Exploring a minibinder interface with a Schistosoma protein

The target is a DUF6451 domain-containing protein from Schistosoma margrebowiei, possibly just one domain of it: MENVESFTYLGSIIDEQGGSDADVNARIGKARTAFLQLKNIWNSKQLSTNIKVRIFNTNVKAVLLYGAETWRTTTTTIKKVQVFVNSRLRKILNIHWPDTISNSLLWERTNQFPSEEEIRKRR

The starting design is a 78-residue minibinder: DPQLARLLRNAIPDTEDDIAWVKSRIAYHAPWIEELEEAGDADEEELAEVKRRHRHYQKKLVALRAELVELRRELANA

Folding the sequences together gives this model.
Amino acid sequence: MENVESFTYLGSIIDEQGGSDADVNARIGKARTAFLQLKNIWNSKQLSTNIKVRIFNTNVKAVLLYGAETWRTTTTTIKKVQVFVNSRLRKILNIHWPDTISNSLLWERTNQFPSEEEIRKRR
Amino acid sequence: DPQLARLLRNAIPDTEDDIAWVKSRIAYHAPWIEELEEAGDADEEELAEVKRRHRHYQKKLVALRAELVELRRELANA
């Protein structure tokens, strides 16, 4: 360990600025892998969209948001998480350009909360 | 299908947690609306916003309860 004074000071700064961004990026990677592992579920003709989205919540979104209660929630962090979630939800609904829908309508049709609310729920 | 059954079993408590969250949001907004309506000088935009949030959560609760029924039905058939 370095000097105790500089150490305590530096540790606080690093945790607030660096740890959350790195952890969020790592969680997105893990969530992407988890999503790919369930492609048989997303491609199922037997399961309703509602069922698929609930499975997404427990197997992909849960991986994404693991430890989110400890994150420094910045606009950038919330935006990264929201972009990933919206992208996956659109794939589940089989929505592709040019047949896009607004984020608001996407969340209504999938019965999802915006990512900011999801993070708040976990606190 | 044992994979599907496991996925459905895990989805049920997640949906129940969302229901509990939404119930808590409804309980938070309801007395806020009552206070604003009784005040006589309430900000009309604030009252409209709180009512919109309250109705949003009420609508979401109905949808979540329907999803829970569907999940339990699918699990019973898996």

The site has a hydrophobic patch formed by the target's Ile41, Leu47, Ile51 and Ile55, with positively charged Arg54 alongside. Further on lie Asn111, Phe113, Glu117 and Lys121. The binder lays two helices across this surface. All structures and binding effects here come from computation rather than measurement.

We begin with A11H, in the binder's first helix, where Ala11 rests against the target's Arg54. The substitution is predicted to compromise affinity severely, and no reliable binding pose emerges. There is probably too little room for a histidine ring, so alanine stays.

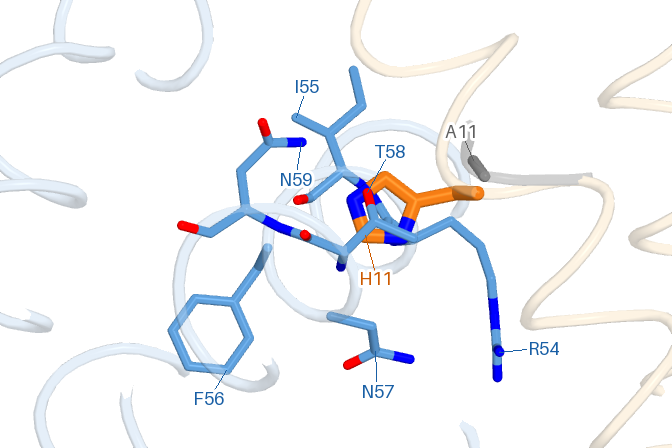
A11H overlaid on the earlier pose, with the old side chain gray, the new one orange, and target residues Arg54 through Asn59 blue. In every panel, a dashed line is a polar contact in that particular model; some don't hold up in repeat predictions, and the text doesn't count them.

In the second helix, E74K reverses the charge of a residue touching the target's Ile51. This candidate is predicted to fall far short of the starting design and cannot be placed confidently. That contact alone does not explain the drop, though added positive charge may be unwelcome on a surface bearing Arg54.

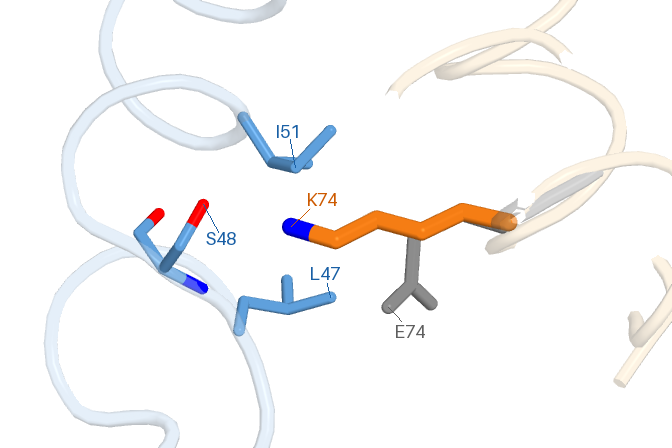
E74K overlaid on the earlier pose, near target Leu47, Ser48 and Ile51.

W21Y changes a first-helix tryptophan that lies against the target's Phe113, Glu117 and Lys121 and hydrogen-bonds to Glu117. Once it is introduced, the modelled interaction strengthens. Tyrosine makes the same contacts, so the reason is unclear, although its smaller ring may fit more comfortably. W21Y is carried forward.

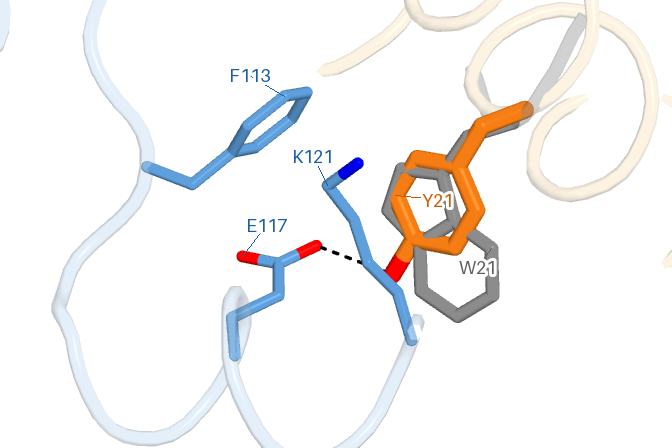
W21Y with target Phe113, Glu117 and Lys121.

K60L+L64D+E67K alters second-helix residues that all meet the target's Asn111. Lys60 also reaches target Gln112 and Phe113, while Glu67 touches Asn50 and forms a salt bridge with Arg54. The combination leaves predicted affinity far lower, with no dependable pose. Placing lysine opposite arginine is a plausible cause, but the substitutions cannot be judged separately.

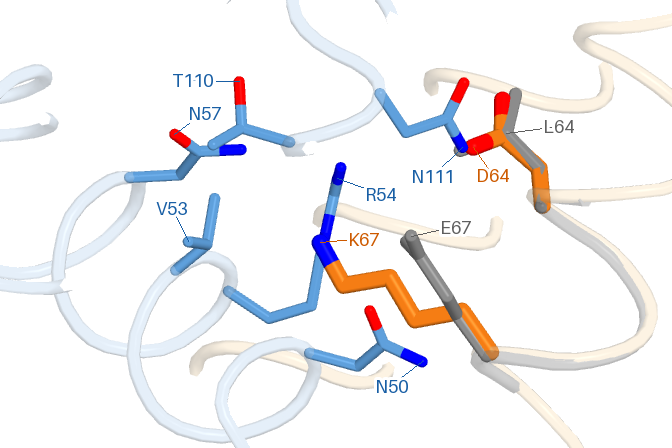
E67K and L64D overlaid on the earlier pose, near target Asn50, Arg54 and Asn111.

D14Q+D18V+L64Y replaces two aspartates that pair with the target's Arg54, Asp18 also pairing with Lys121, and the leucine touching Asn111. For this candidate, computed binding is much lower. Gln14 hydrogen-bonds to target Asn57 and Thr58, and Tyr64 meets Arg54, Asn111 and Phe113, but Val18 only grazes the surface. The new contacts apparently cannot make up for the lost salt bridges and nearby packing.

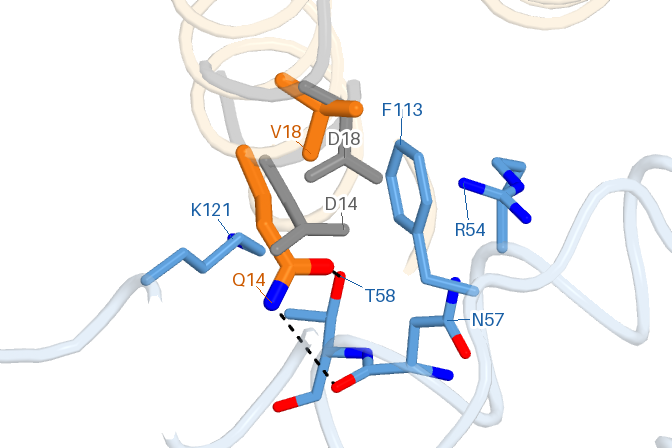
D14Q and D18V with target Arg54, Asn57, Thr58, Phe113 and Lys121.

L7T+D18W changes Asp18 again, along with a first-helix leucine nestled against the target's Ile41 and Ile55. The pair is predicted to cut affinity sharply, and no convincing complex forms. Threonine offers less hydrophobic surface, while tryptophan puts bulk where a charge was. Either could be responsible.

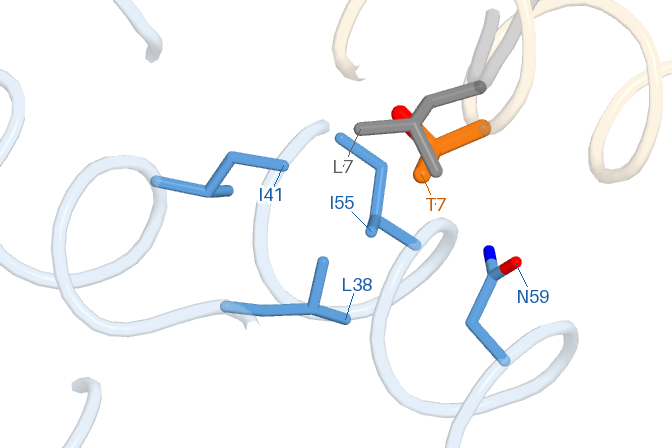
L7T with target Leu38, Ile41, Ile55 and Asn59.

Q3E+N10G lies early in the first helix, where Gln3 hydrogen-bonds to the target's Asn40 and Asn10 brushes Thr58. This candidate underperforms the best design so far in predicted binding. Glu3 has no lasting contact, Gly10 still only brushes Thr58, and the binder's Tyr57 loses its packing against target Glu117. The missing hydrogen bond may matter, as may glycine's tendency to loosen helices.

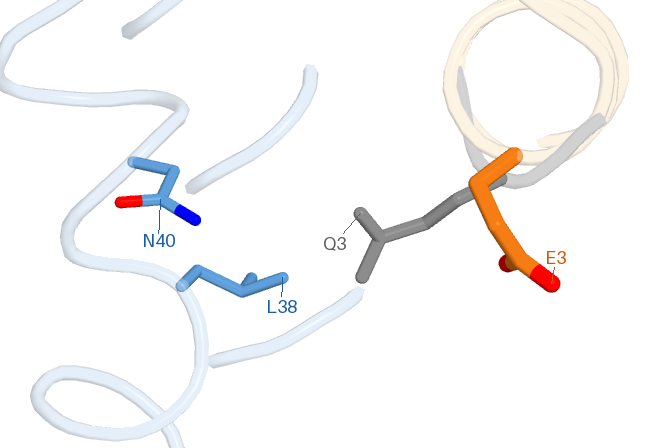
Q3E with target Leu38 and Asn40.

Y57F removes the hydroxyl from a second-helix tyrosine that leans on the target's Glu117 and hydrogen-bonds to it. With this change, the modelled interaction weakens. Phe57 hardly reaches Glu117. Since only the hydroxyl differs, its hydrogen bond is the likely reason tyrosine does better.

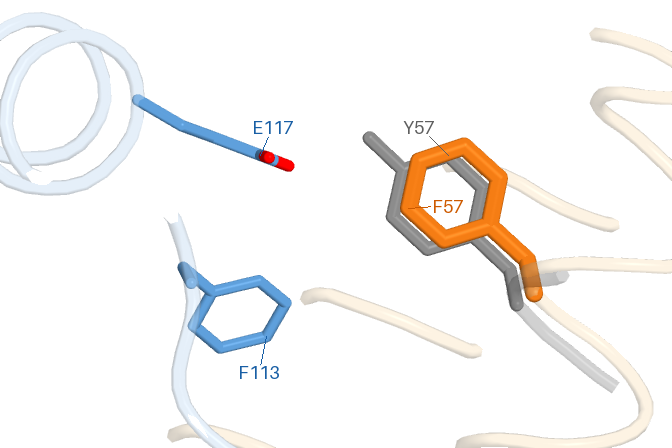
Y57F with target Phe113 and Glu117.

T15E+Y57H changes the same tyrosine together with Thr15, a first-helix residue resting on the target's Arg54. The pair leaves expected affinity lower. Glu15 gains a salt bridge to Arg54, but His57 has no stable hold on the target. The loss at Glu117 may outweigh the gain, though the effect of T15E alone is unknown.

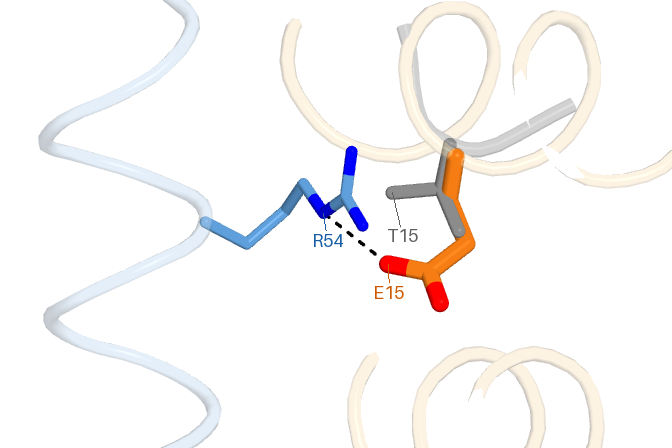
T15E with target Arg54.

Y21F+Y57H replaces both tyrosines that hydrogen-bond to the target's Glu117. For this pair, predicted binding is lower. Phe21 still lies against target Phe113 and Lys121, but neither new residue holds Glu117, and some contacts shift elsewhere. This again suggests that the glutamate favors a well-placed hydrogen-bond donor.

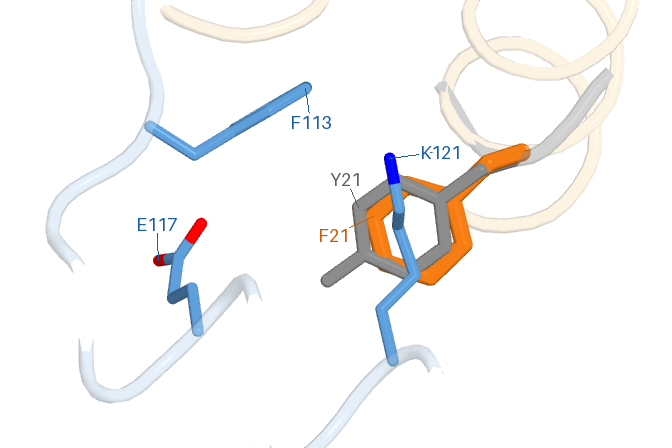
Y21F with target Phe113, Glu117 and Lys121.

Y57P puts proline in place of the second-helix tyrosine bonded to the target's Glu117. The substitution reduces computed affinity. Pro57 makes no persistent contact, and although the binder's Arg25 now forms a salt bridge with Glu117, its Glu67 stops packing against target Asn111. Losing the tyrosine's bond probably contributes, and proline may also strain the helix.

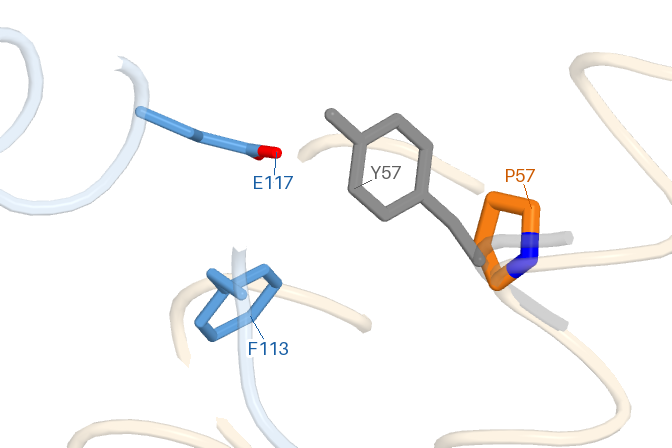
Y57P with target Phe113 and Glu117.

L4Y, near the start of the first helix, replaces a leucine touching the target's Leu47. This candidate is predicted to bind less well than the best design so far. Tyr4 keeps that contact, but neighboring Gln3 loses its hydrogen bond to target Asn40. The larger ring may nudge the helix end out of place.

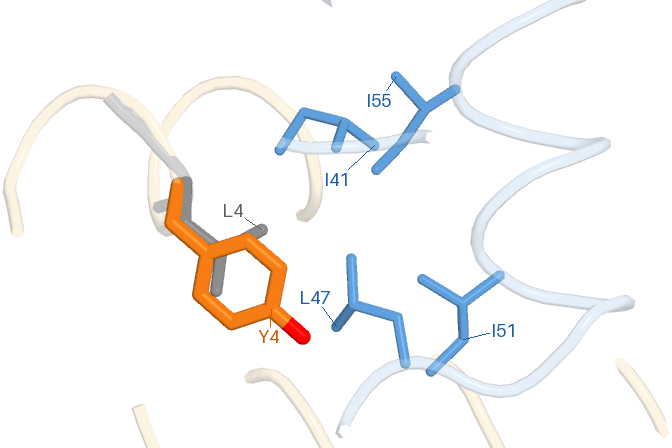
L4Y with target Ile41, Leu47, Ile51 and Ile55.

Q3M+L8F replaces the glutamine bonded to the target's Asn40 and a first-helix leucine that meets Ile51. Once both are introduced, the modelled interaction weakens greatly. Met3 finds no steady partner. Phe8 reaches target Leu47 as well as Ile51, while the binder's Leu4 loses Leu47 and its Glu70 loses a hydrogen bond to Asn50. Crowding and lost polar contacts could both play a part.

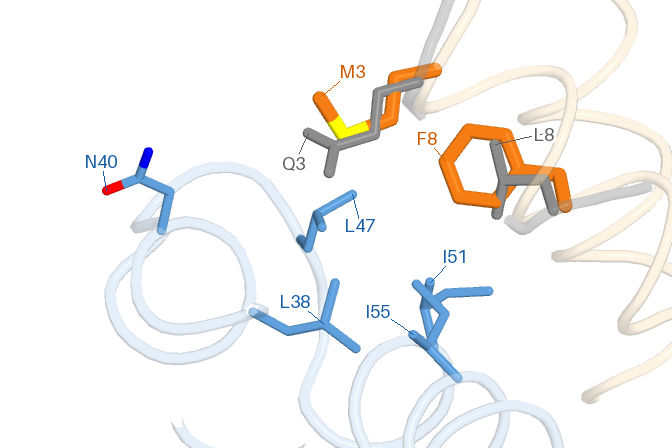
L8F and Q3M with target Asn40, Leu47 and Ile51.

E70Q neutralizes a second-helix glutamate that hydrogen-bonds to the target's Ser48 and Asn50 and touches Ile51. It leaves predicted affinity lower. Gln70 keeps all these contacts, so they offer no direct explanation. A charged carboxylate may simply accept stronger hydrogen bonds than an amide.

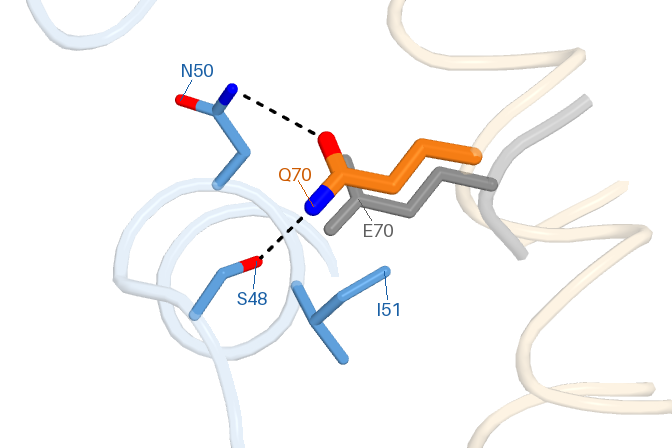
E70Q with target Ser48, Asn50 and Ile51.

N10Q+I26L+W32A falls within the first helix, where Asn10 skims the target's Thr58 and the other two have no regular target contact. For this candidate, computed binding is higher. Gln10 now hydrogen-bonds to target Asn59. The binder's Glu74 also shifts from Ile51 to Leu47, and Tyr57 keeps its bond to Glu117 but loses the packing. Glutamine's extra reach is an appealing explanation, though the other substitutions may contribute. All three join W21Y in the best design so far.

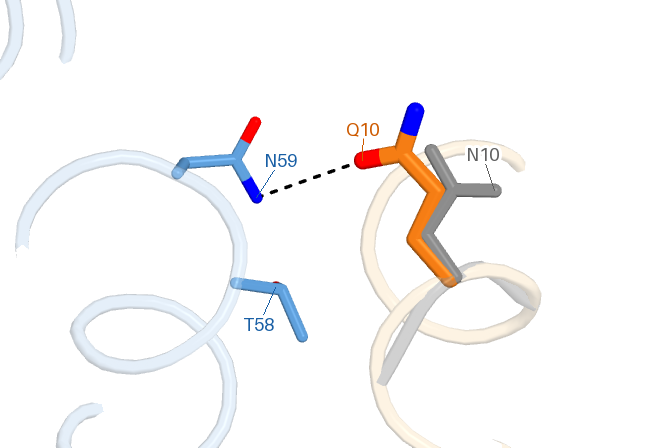
N10Q with target Thr58 and Asn59.

Y21Q+Y57T+L71F changes both tyrosines at the target's Glu117, plus a second-helix leucine lying against Ile51 and Arg54. These substitutions are predicted to damage affinity badly, leaving no trustworthy pose. The smaller polar residues probably cannot do the tyrosines' work, and Phe71 may crowd its neighbors.

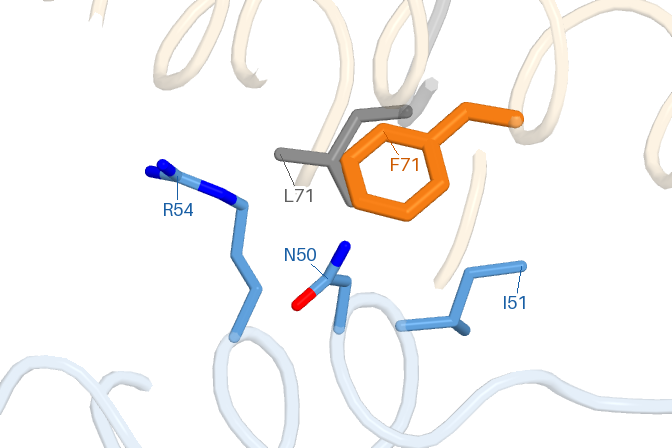
L71F with target Asn50, Ile51 and Arg54.

T15Y+D18Q+Y21M alters successive turns of the first helix. Thr15 and Asp18 engage the target's Arg54, Asp18 and Tyr21 meet Phe113 and Lys121, and Tyr21 bonds to Glu117. This candidate trails the best design so far by a wide margin in predicted binding, and its placement is uncertain. Added bulk, lost charge and a missing ring are all possible causes.

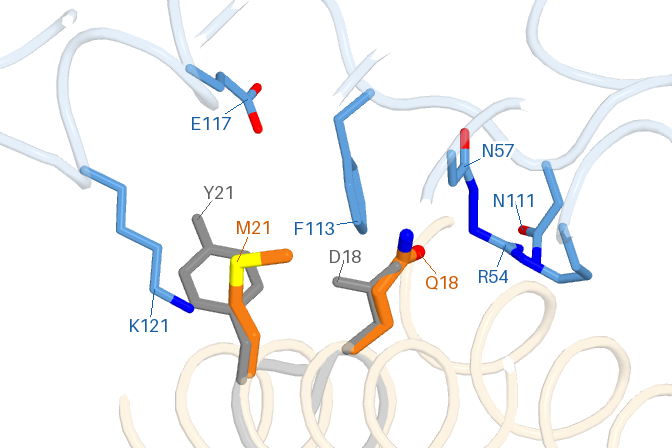
D18Q and Y21M with target Arg54, Phe113, Glu117 and Lys121.

D17E+A66R changes one residue in each helix, neither in sustained contact with the target. Once they are introduced, the modelled interaction strengthens. The new side chains also stay off the target. The binder's Leu7 gains contact with target Leu38, while its Leu64 and Glu67 stop packing against Asn111. These shifts do not clearly explain the gain, which might reflect steadier helices. Both substitutions are kept.

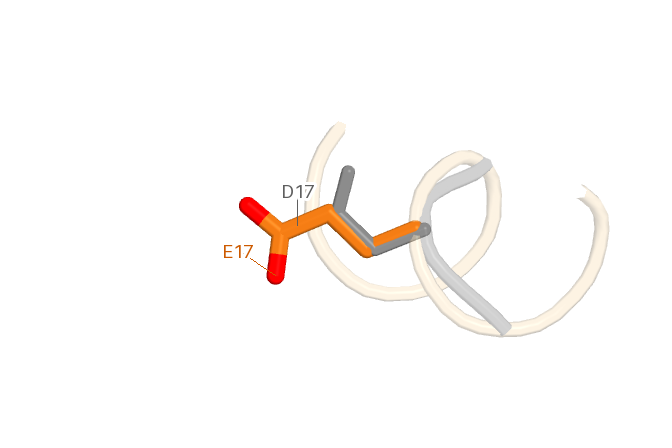
D17E, with no target residue near enough to be drawn.

The best design overall carries N10Q+D17E+W21Y+I26L+W32A+A66R. It has a confidently modelled interface and is predicted to bind far better than the starting design.

Its sequence is: DPQLARLLRQAIPDTEEDIAYVKSRLAYHAPAIEELEEAGDADEEELAEVKRRHRHYQKKLVALRRELVELRRELANA

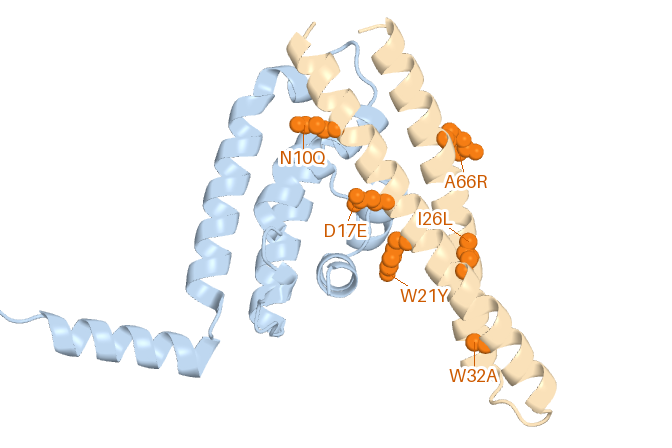
The final complex, with the target pale blue, the binder pale orange, and side chains that differ from the start as orange spheres.

So what does this target want? The predictions favor acidic binder residues around its Arg54, namely Asp14, Asp18 and Glu67, with Asp18 also pairing with Lys121. Every candidate that removes one fares much worse, though always alongside other substitutions. They also favor a small residue at binder position 11, tyrosines at 21 and 57 to hydrogen-bond with target Glu117, and glutamates at 70 and 74.

The binder's Leu4, Leu7 and Leu71 cover the hydrophobic patch, while its Gln3, Gln10 and Lys60 offer hydrogen bonds to target Asn40, Asn59 and Asn111, respectively. The predictions argue against swapping the leucines at that patch for aromatic rings, replacing interface acids with lysine, or giving up existing salt bridges and hydrogen bonds for extra contacts elsewhere.